# Substitutions in a nanobody designed against YedF

The target was the sulfurtransferase-like selenium metabolism protein YedF from Anaerotalea alkaliphila.

Target sequence: MGTIIVINNEGFGQGDAELGRKLLGAFLRKLWVRQDKPEAIILYNGGVKIAARGSDILDAVKGLESAGVDILACGTCVEHFGLQDSMAGARISNMEEISNRMMTAEKVVTV

Starting nanobody (VHH), numbered sequentially: DVQLQASGGGSVQAGGSLRLSCVASQNNIRFSTMGWYRQVPGSQRERVALIFADYPDYAGSVEGRFTISRDNAKNSIYLQMNNLKPEDSAVYYCRAYARRIYWGQGTQVTVSS

Predicted structure:
Amino acid sequence: MGTIIVINNEGFGQGDAELGRKLLGAFLRKLWVRQDKPEAIILYNGGVKIAARGSDILDAVKGLESAGVDILACGTCVEHFGLQDSMAGARISNMEEISNRMMTAEKVVTV
Amino acid sequence: DVQLQASGGGSVQAGGSLRLSCVASQNNIRFSTMGWYRQVPGSQRERVALIFADYPDYAGSVEGRFTISRDNAKNSIYLQMNNLKPEDSAVYYCRAYARRIYWGQGTQVTVSS
């Protein structure tokens, strides 16, 4: 049982969108350098955009994947935003897998 | 400390099969996700297969050819690799998670045409 990070928007927190994106990038880069890692990162809704080509945070997403963090993107969300051909990080998942991961995690952190 | 012992690599001709094994040391650590990654010199490690409980996931390049399985009683995972191709040649690392990610030392797989 491990820690799951859920990212449901392309920004960290509500308020200023530009600041939110900068904070999310900083958070993921800090996770990247930590010894302890989340078991998985789940992206849904606007959060899937951080794993698409052109994302300012794509380097952190790919770095975390290369370090062995399992990063799942909601397939319905990717389709909704038309990102099927633009995804460059994360693997495509579905709500059955995502709900199972969230319900069996020891700790779920939504950012 | 946790040690992951990977074995089963070797040389095989294209179309052949290999079975990799990975056994974790007996440290009373319960792993949640386990899996296999591979690395070609000059590239980053890439995911090959992961298993969480009974849910396997495969990279698209190996889907239908590779099968991951897990034996929780033996704290081990396996990778059955069928219909091997030269592009599957790499060092294969087993990987396990318990608060952090643990890596095995790797086992070389070489597929000749």

All structures and effects were computed predictions, with nothing measured in a laboratory.

## 1. Arginine 95 to lysine

Changing CDR3 arginine 95 to lysine gave a predicted loss. Arg95 had hydrogen-bonded to the backbone of target Gly68, whereas the variant could not be placed reliably. Lysine keeps the charge but may lack the reach and geometry for that bond.

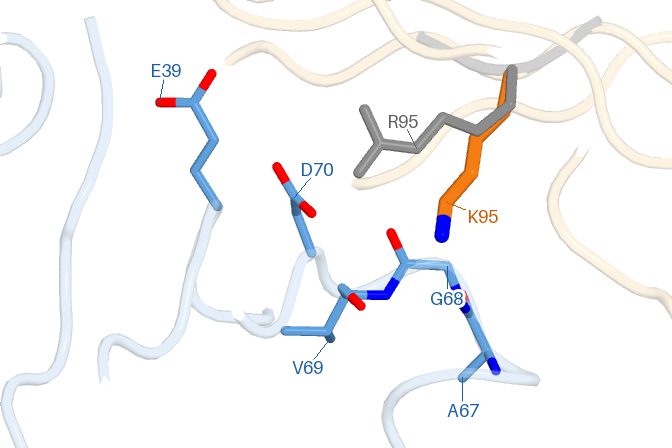
Arginine 95 (gray) to lysine (orange), overlaid on the parent pose near target Glu39 and Ala67 to Asp70 (blue). The close-ups each come from a single predicted structure, whose polar contacts are dashed; only those that persist from model to model count as bonds in the text.

## 2. Arginine 95 to methionine

A loss was predicted for arginine 95 to methionine, and the binding arrangement was uncertain. Methionine is long and flexible but cannot donate a side-chain hydrogen bond to target Gly68, suggesting that arginine's guanidinium group mattered.

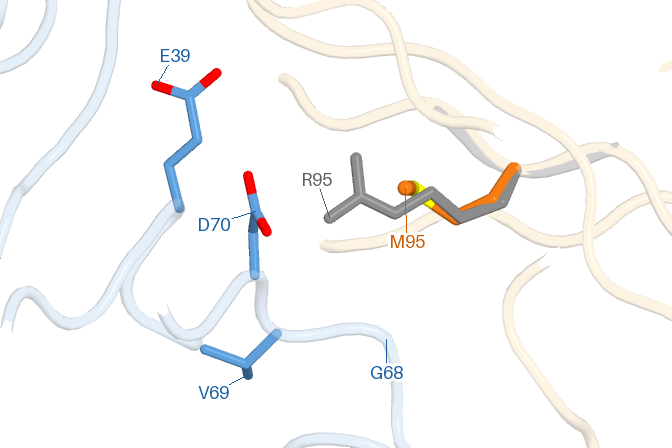
Arginine 95 to methionine, overlaid on the parent pose near target Glu39, Gly68, Val69 and Asp70.

## 3. Arginine 99 to asparagine

Substituting CDR3 arginine 99 to asparagine produced a predicted gain. A backbone-to-backbone hydrogen bond with target Lys37 gave way to glancing contacts with target Met1, Asp36, Lys37 and Glu106, while framework Trp103 newly packed against target Ala67. These contacts did not clearly explain the gain. The variant became the parent sequence.

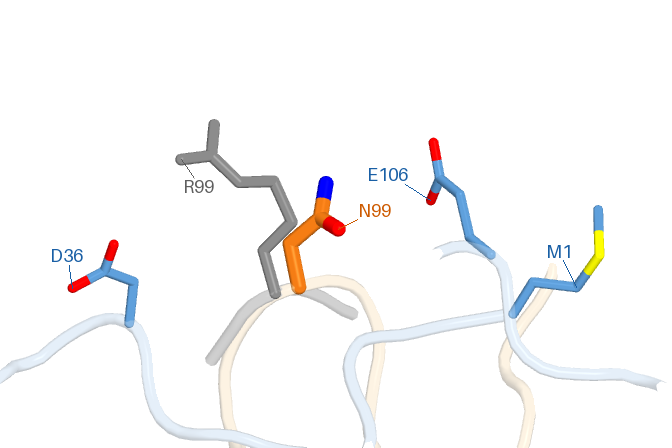
Arginine 99 to asparagine, with target Met1, Asp36 and Glu106.

## 4. Isoleucine 101 to arginine

CDR3 isoleucine 101 to arginine brought a large predicted loss. Isoleucine had packed against target Lys37, Gly68 and Val69, and no dependable complex emerged without it. A long, charged side chain probably suited this largely nonpolar contact poorly.

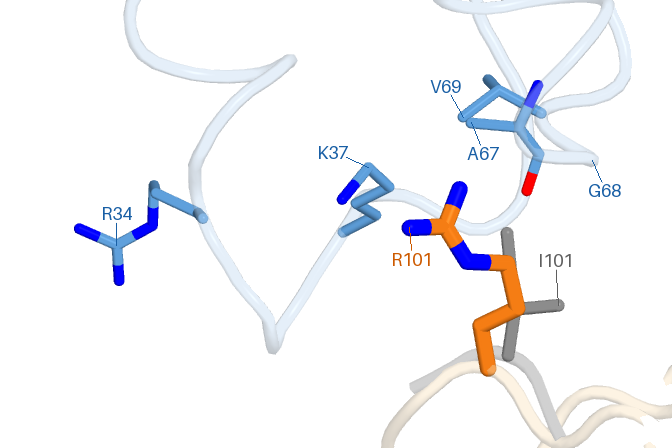
Isoleucine 101 to arginine, overlaid on the parent pose near target Arg34, Lys37, Gly68 and Val69.

## 5. Isoleucine 101 to tyrosine

With isoleucine 101 to tyrosine, the predicted loss was large and the nanobody's placement unresolved. A flat, bulky ring may not fit where the branched isoleucine had rested against target Lys37, Gly68 and Val69.

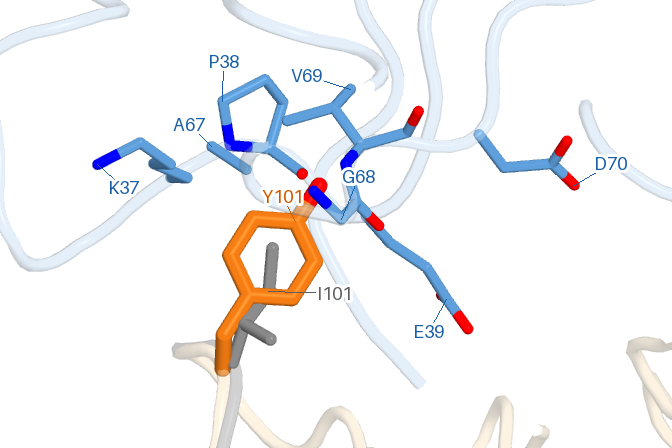
Isoleucine 101 to tyrosine, overlaid on the parent pose near target Lys37 to Glu39 and Ala67 to Asp70.

## 6. Isoleucine 101 to threonine

Isoleucine 101 to threonine resulted in a large predicted loss, leaving the pose in doubt. Threonine retains the branching but is smaller and polar, so it presumably supplied too little hydrophobic surface for the same target patch.

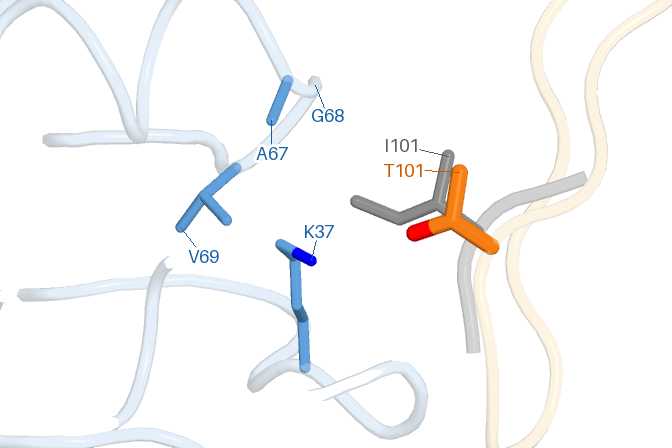
Isoleucine 101 to threonine, overlaid on the parent pose near target Lys37, Ala67, Gly68 and Val69.

## 7. Leucine 50 to phenylalanine

The substitution of CDR2 leucine 50 to phenylalanine led to a predicted loss. Leu50 had lain against Asp70 on a target strand, but the variant's contacts could not be assigned with confidence. The larger, rigid ring may have crowded this spot.

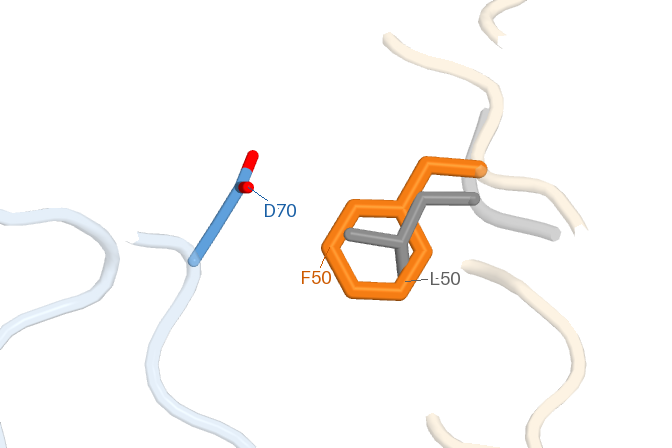
Leucine 50 to phenylalanine, with target Asp70.

## 8. Phenylalanine 52 to arginine

CDR2 phenylalanine 52 to arginine left the prediction essentially unchanged. Arginine preserved the packing against target Arg101 and added a hydrogen bond to target Thr104, but brought two positive charges close together.

Elsewhere, binder Tyr97 gained packing and Asn99 a backbone hydrogen bond, both with target Lys37. Binder Thr33 lost its backbone hydrogen bond to target Glu39, while Asp57 stopped packing on target Arg91 and lay near the like-charged target Glu97. These effects may have cancelled out. The parent sequence was retained.

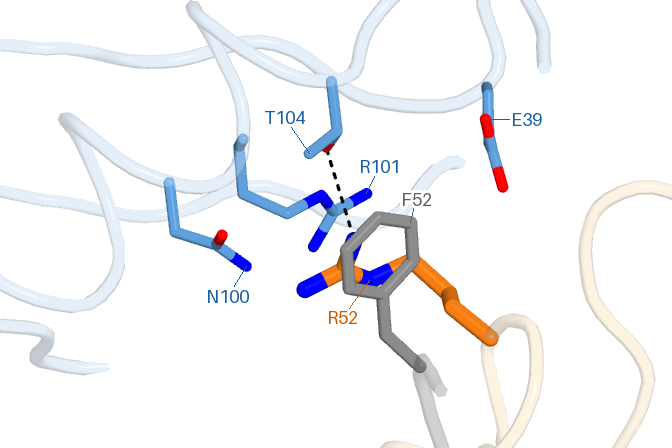
Phenylalanine 52 to arginine, with target Glu39, Asn100, Arg101 and Thr104.

## 9. Asparagine 99 to glutamate

A large predicted loss followed from asparagine 99 to glutamate, and no reliable pose was obtained. Asn99 had only brushed the target, but its neighbours there included Asp36 and Glu106, which could repel an added carboxylate.

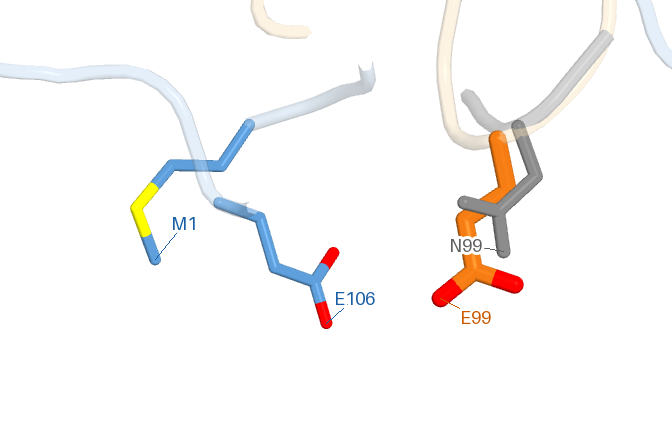
Asparagine 99 to glutamate, overlaid on the parent pose near target Met1 and Glu106.

## 10. Serine 32 to leucine

Changing CDR1 serine 32 to leucine caused a large predicted loss. Serine had touched target Met1 and hydrogen-bonded to target Glu39, whereas the variant's position was uncertain. Leucine removes the hydroxyl and adds bulk, and either change could have been responsible.

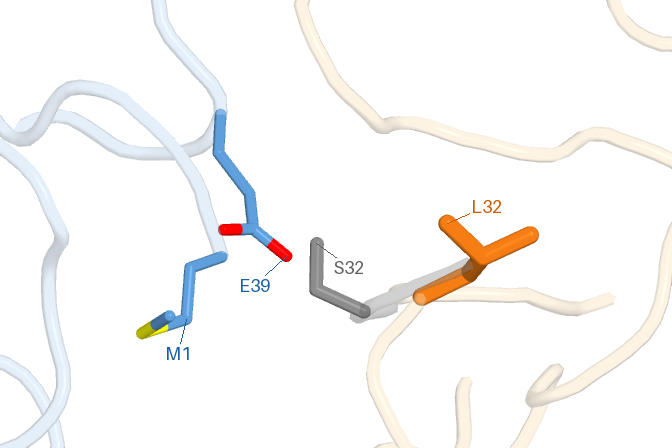
Serine 32 to leucine, overlaid on the parent pose near target Met1 and Glu39.

## 11. Tyrosine 97 to lysine

For CDR3 tyrosine 97 to lysine, a large loss was predicted. Tyr97 had packed against target Gly2, Pro38 and Glu39 and hydrogen-bonded to the backbone of target Lys37 and Glu39. The variant had no well-defined pose, perhaps because a flexible amine cannot replace both ring and hydroxyl, even beside an acidic residue.

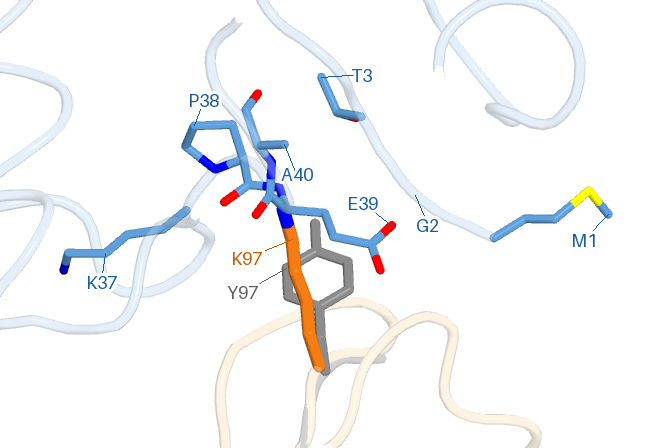
Tyrosine 97 to lysine, overlaid on the parent pose near target Met1 to Thr3 and Lys37 to Ala40.

## 12. Serine 32 to tryptophan

Serine 32 to tryptophan gave a large predicted loss and an unreliable complex. Like leucine, tryptophan is bulkier than serine and lacks its hydroxyl, suggesting that the space beside target Met1 and Glu39 suited a small hydrogen-bond donor.

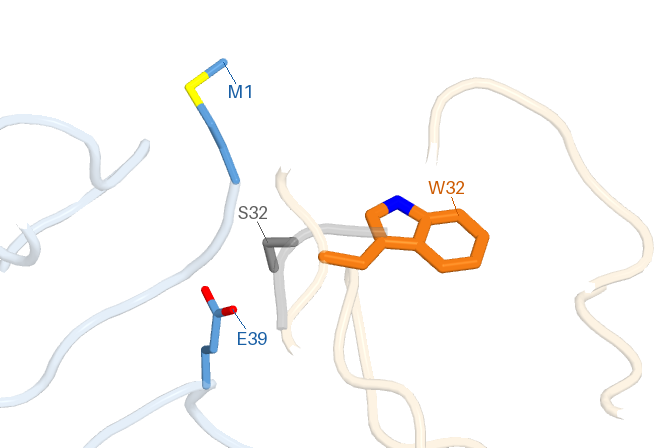
Serine 32 to tryptophan, overlaid on the parent pose near target Met1 and Glu39.

## 13. Arginine 100 to glycine

The predicted loss from CDR3 arginine 100 to glycine was large, and the pose was doubtful. Arg100 had packed only against target Gln35, which hardly explained so great an effect. Glycine may also have loosened the loop carrying binder Tyr97 and Ile101.

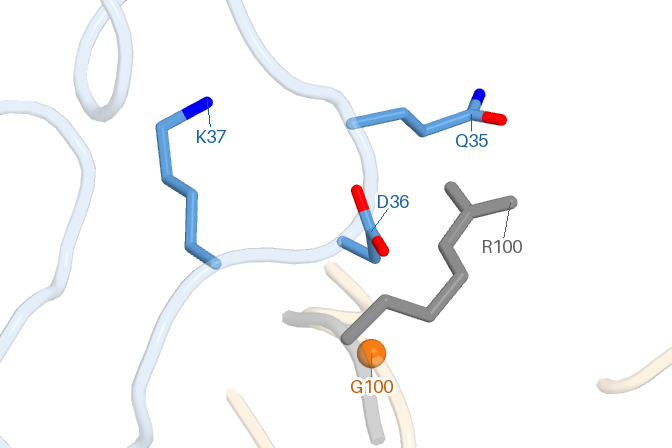
Arginine 100 to glycine, overlaid on the parent pose near target Gln35, Asp36 and Lys37.

## 14. Isoleucine 101 to tryptophan

Isoleucine 101 to tryptophan yielded a large predicted loss, with no trustworthy placement. Together with arginine, tyrosine and threonine, this suggested that target Lys37, Gly68 and Val69 called for isoleucine's compact shape as well as its hydrophobicity.

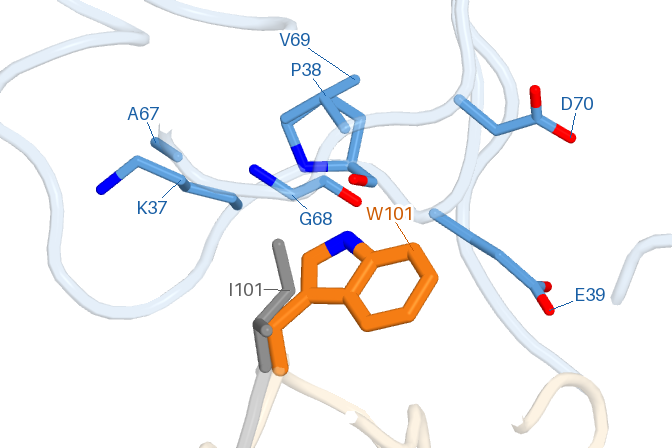
Isoleucine 101 to tryptophan, overlaid on the parent pose near target Lys37 to Glu39 and Ala67 to Asp70.

## 15. Tyrosine 97 to histidine

Substituting tyrosine 97 to histidine led to a large predicted loss and left the contacts uncertain. Histidine is aromatic and polar but shorter, so it probably could not match tyrosine's packing while reaching the backbone of target Lys37 and Glu39.

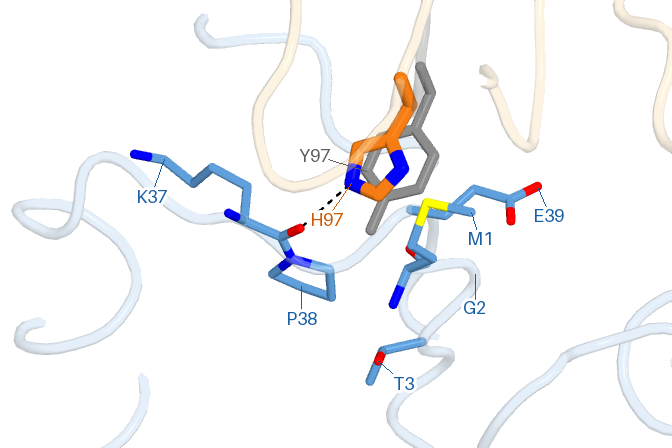
Tyrosine 97 to histidine, with target Met1 to Thr3 and Lys37 to Glu39.

## 16. Phenylalanine 52 to tyrosine

A gain was predicted for phenylalanine 52 to tyrosine. The ring still packed against target Arg101, and the residue now also touched target Met1 and hydrogen-bonded to target Thr104. Tyrosine thus appeared to supply the bond that arginine had made, without the charge repulsion. This variant became the parent sequence.

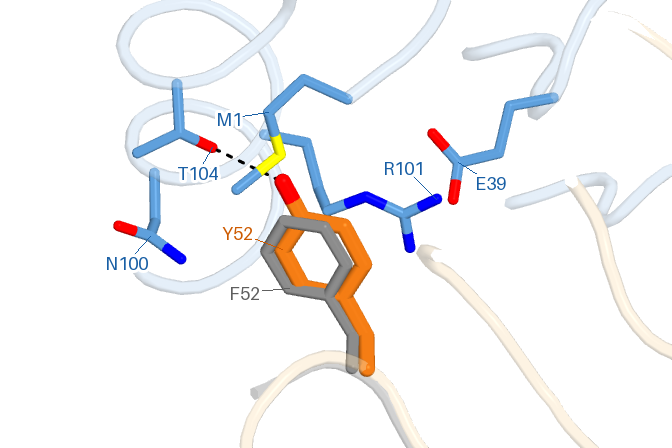
Phenylalanine 52 to tyrosine, with target Met1, Glu39, Asn100, Arg101 and Thr104.

## 17. Aspartate 57 to threonine

CDR2 aspartate 57 to threonine produced a large predicted gain. Threonine kept the packing against target Arg91 but gave up the salt bridge to it, and binder Tyr55 newly packed against target Glu97. Removing a negative charge may have eased the loop's approach to that glutamate, outweighing the lost ion pair. The substitution was kept.

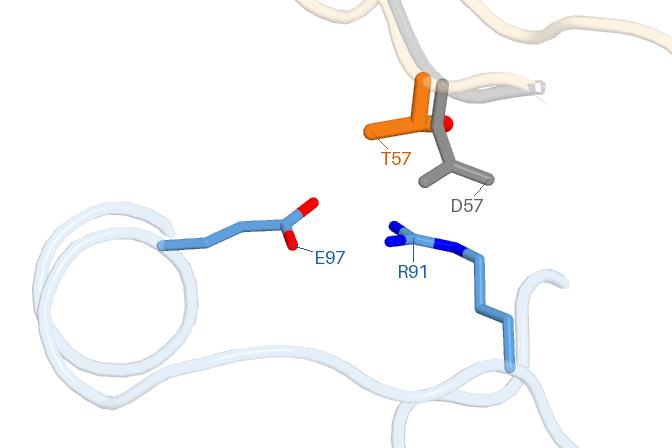
Aspartate 57 to threonine, with target Arg91 and Glu97.

## Final design and target preferences

The best design combined arginine 99 to asparagine, phenylalanine 52 to tyrosine and aspartate 57 to threonine. It showed a large predicted gain over the start and a confidently modelled interface.

Final sequence: DVQLQASGGGSVQAGGSLRLSCVASQNNIRFSTMGWYRQVPGSQRERVALIYADYPTYAGSVEGRFTISRDNAKNSIYLQMNNLKPEDSAVYYCRAYANRIYWGQGTQVTVSS

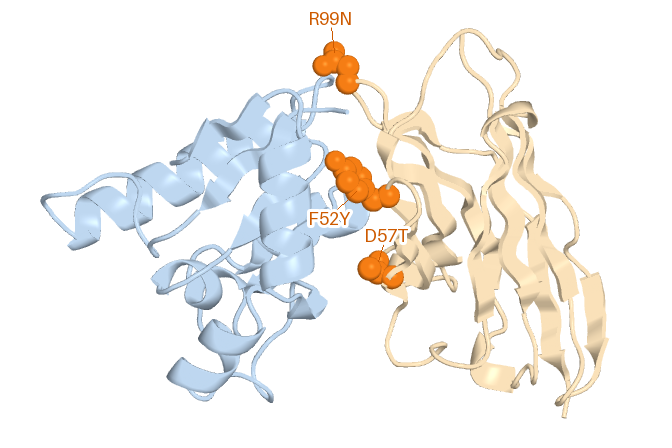
The final complex, with the target pale blue, the nanobody pale orange and side chains differing from the start as orange spheres.

The predictions favored a close fit to two target loops, Lys37 to Glu39 and Gly68 to Val69. On the binder, this meant Tyr97 for packing and backbone hydrogen bonds, Ile101 for compact hydrophobic contact, and Arg95 to bond to target Gly68. Target Glu39 was best met by the small hydroxyl of binder Ser32, alongside the untested Thr33. Binder Leu50 against target Asp70 and Arg100 against target Gln35 were also best retained.

Around this core, the predictions favored neutral, polar binder residues: tyrosine at 52 beside target Arg101 and Thr104, threonine at 57 beside target Arg91, and asparagine at 99. They argued against added bulk at binder positions 32, 50 and 101, a small polar residue at 101, acidic residues at 57 and 99, glycine at 100, and even similar-looking replacements at 95 and 97.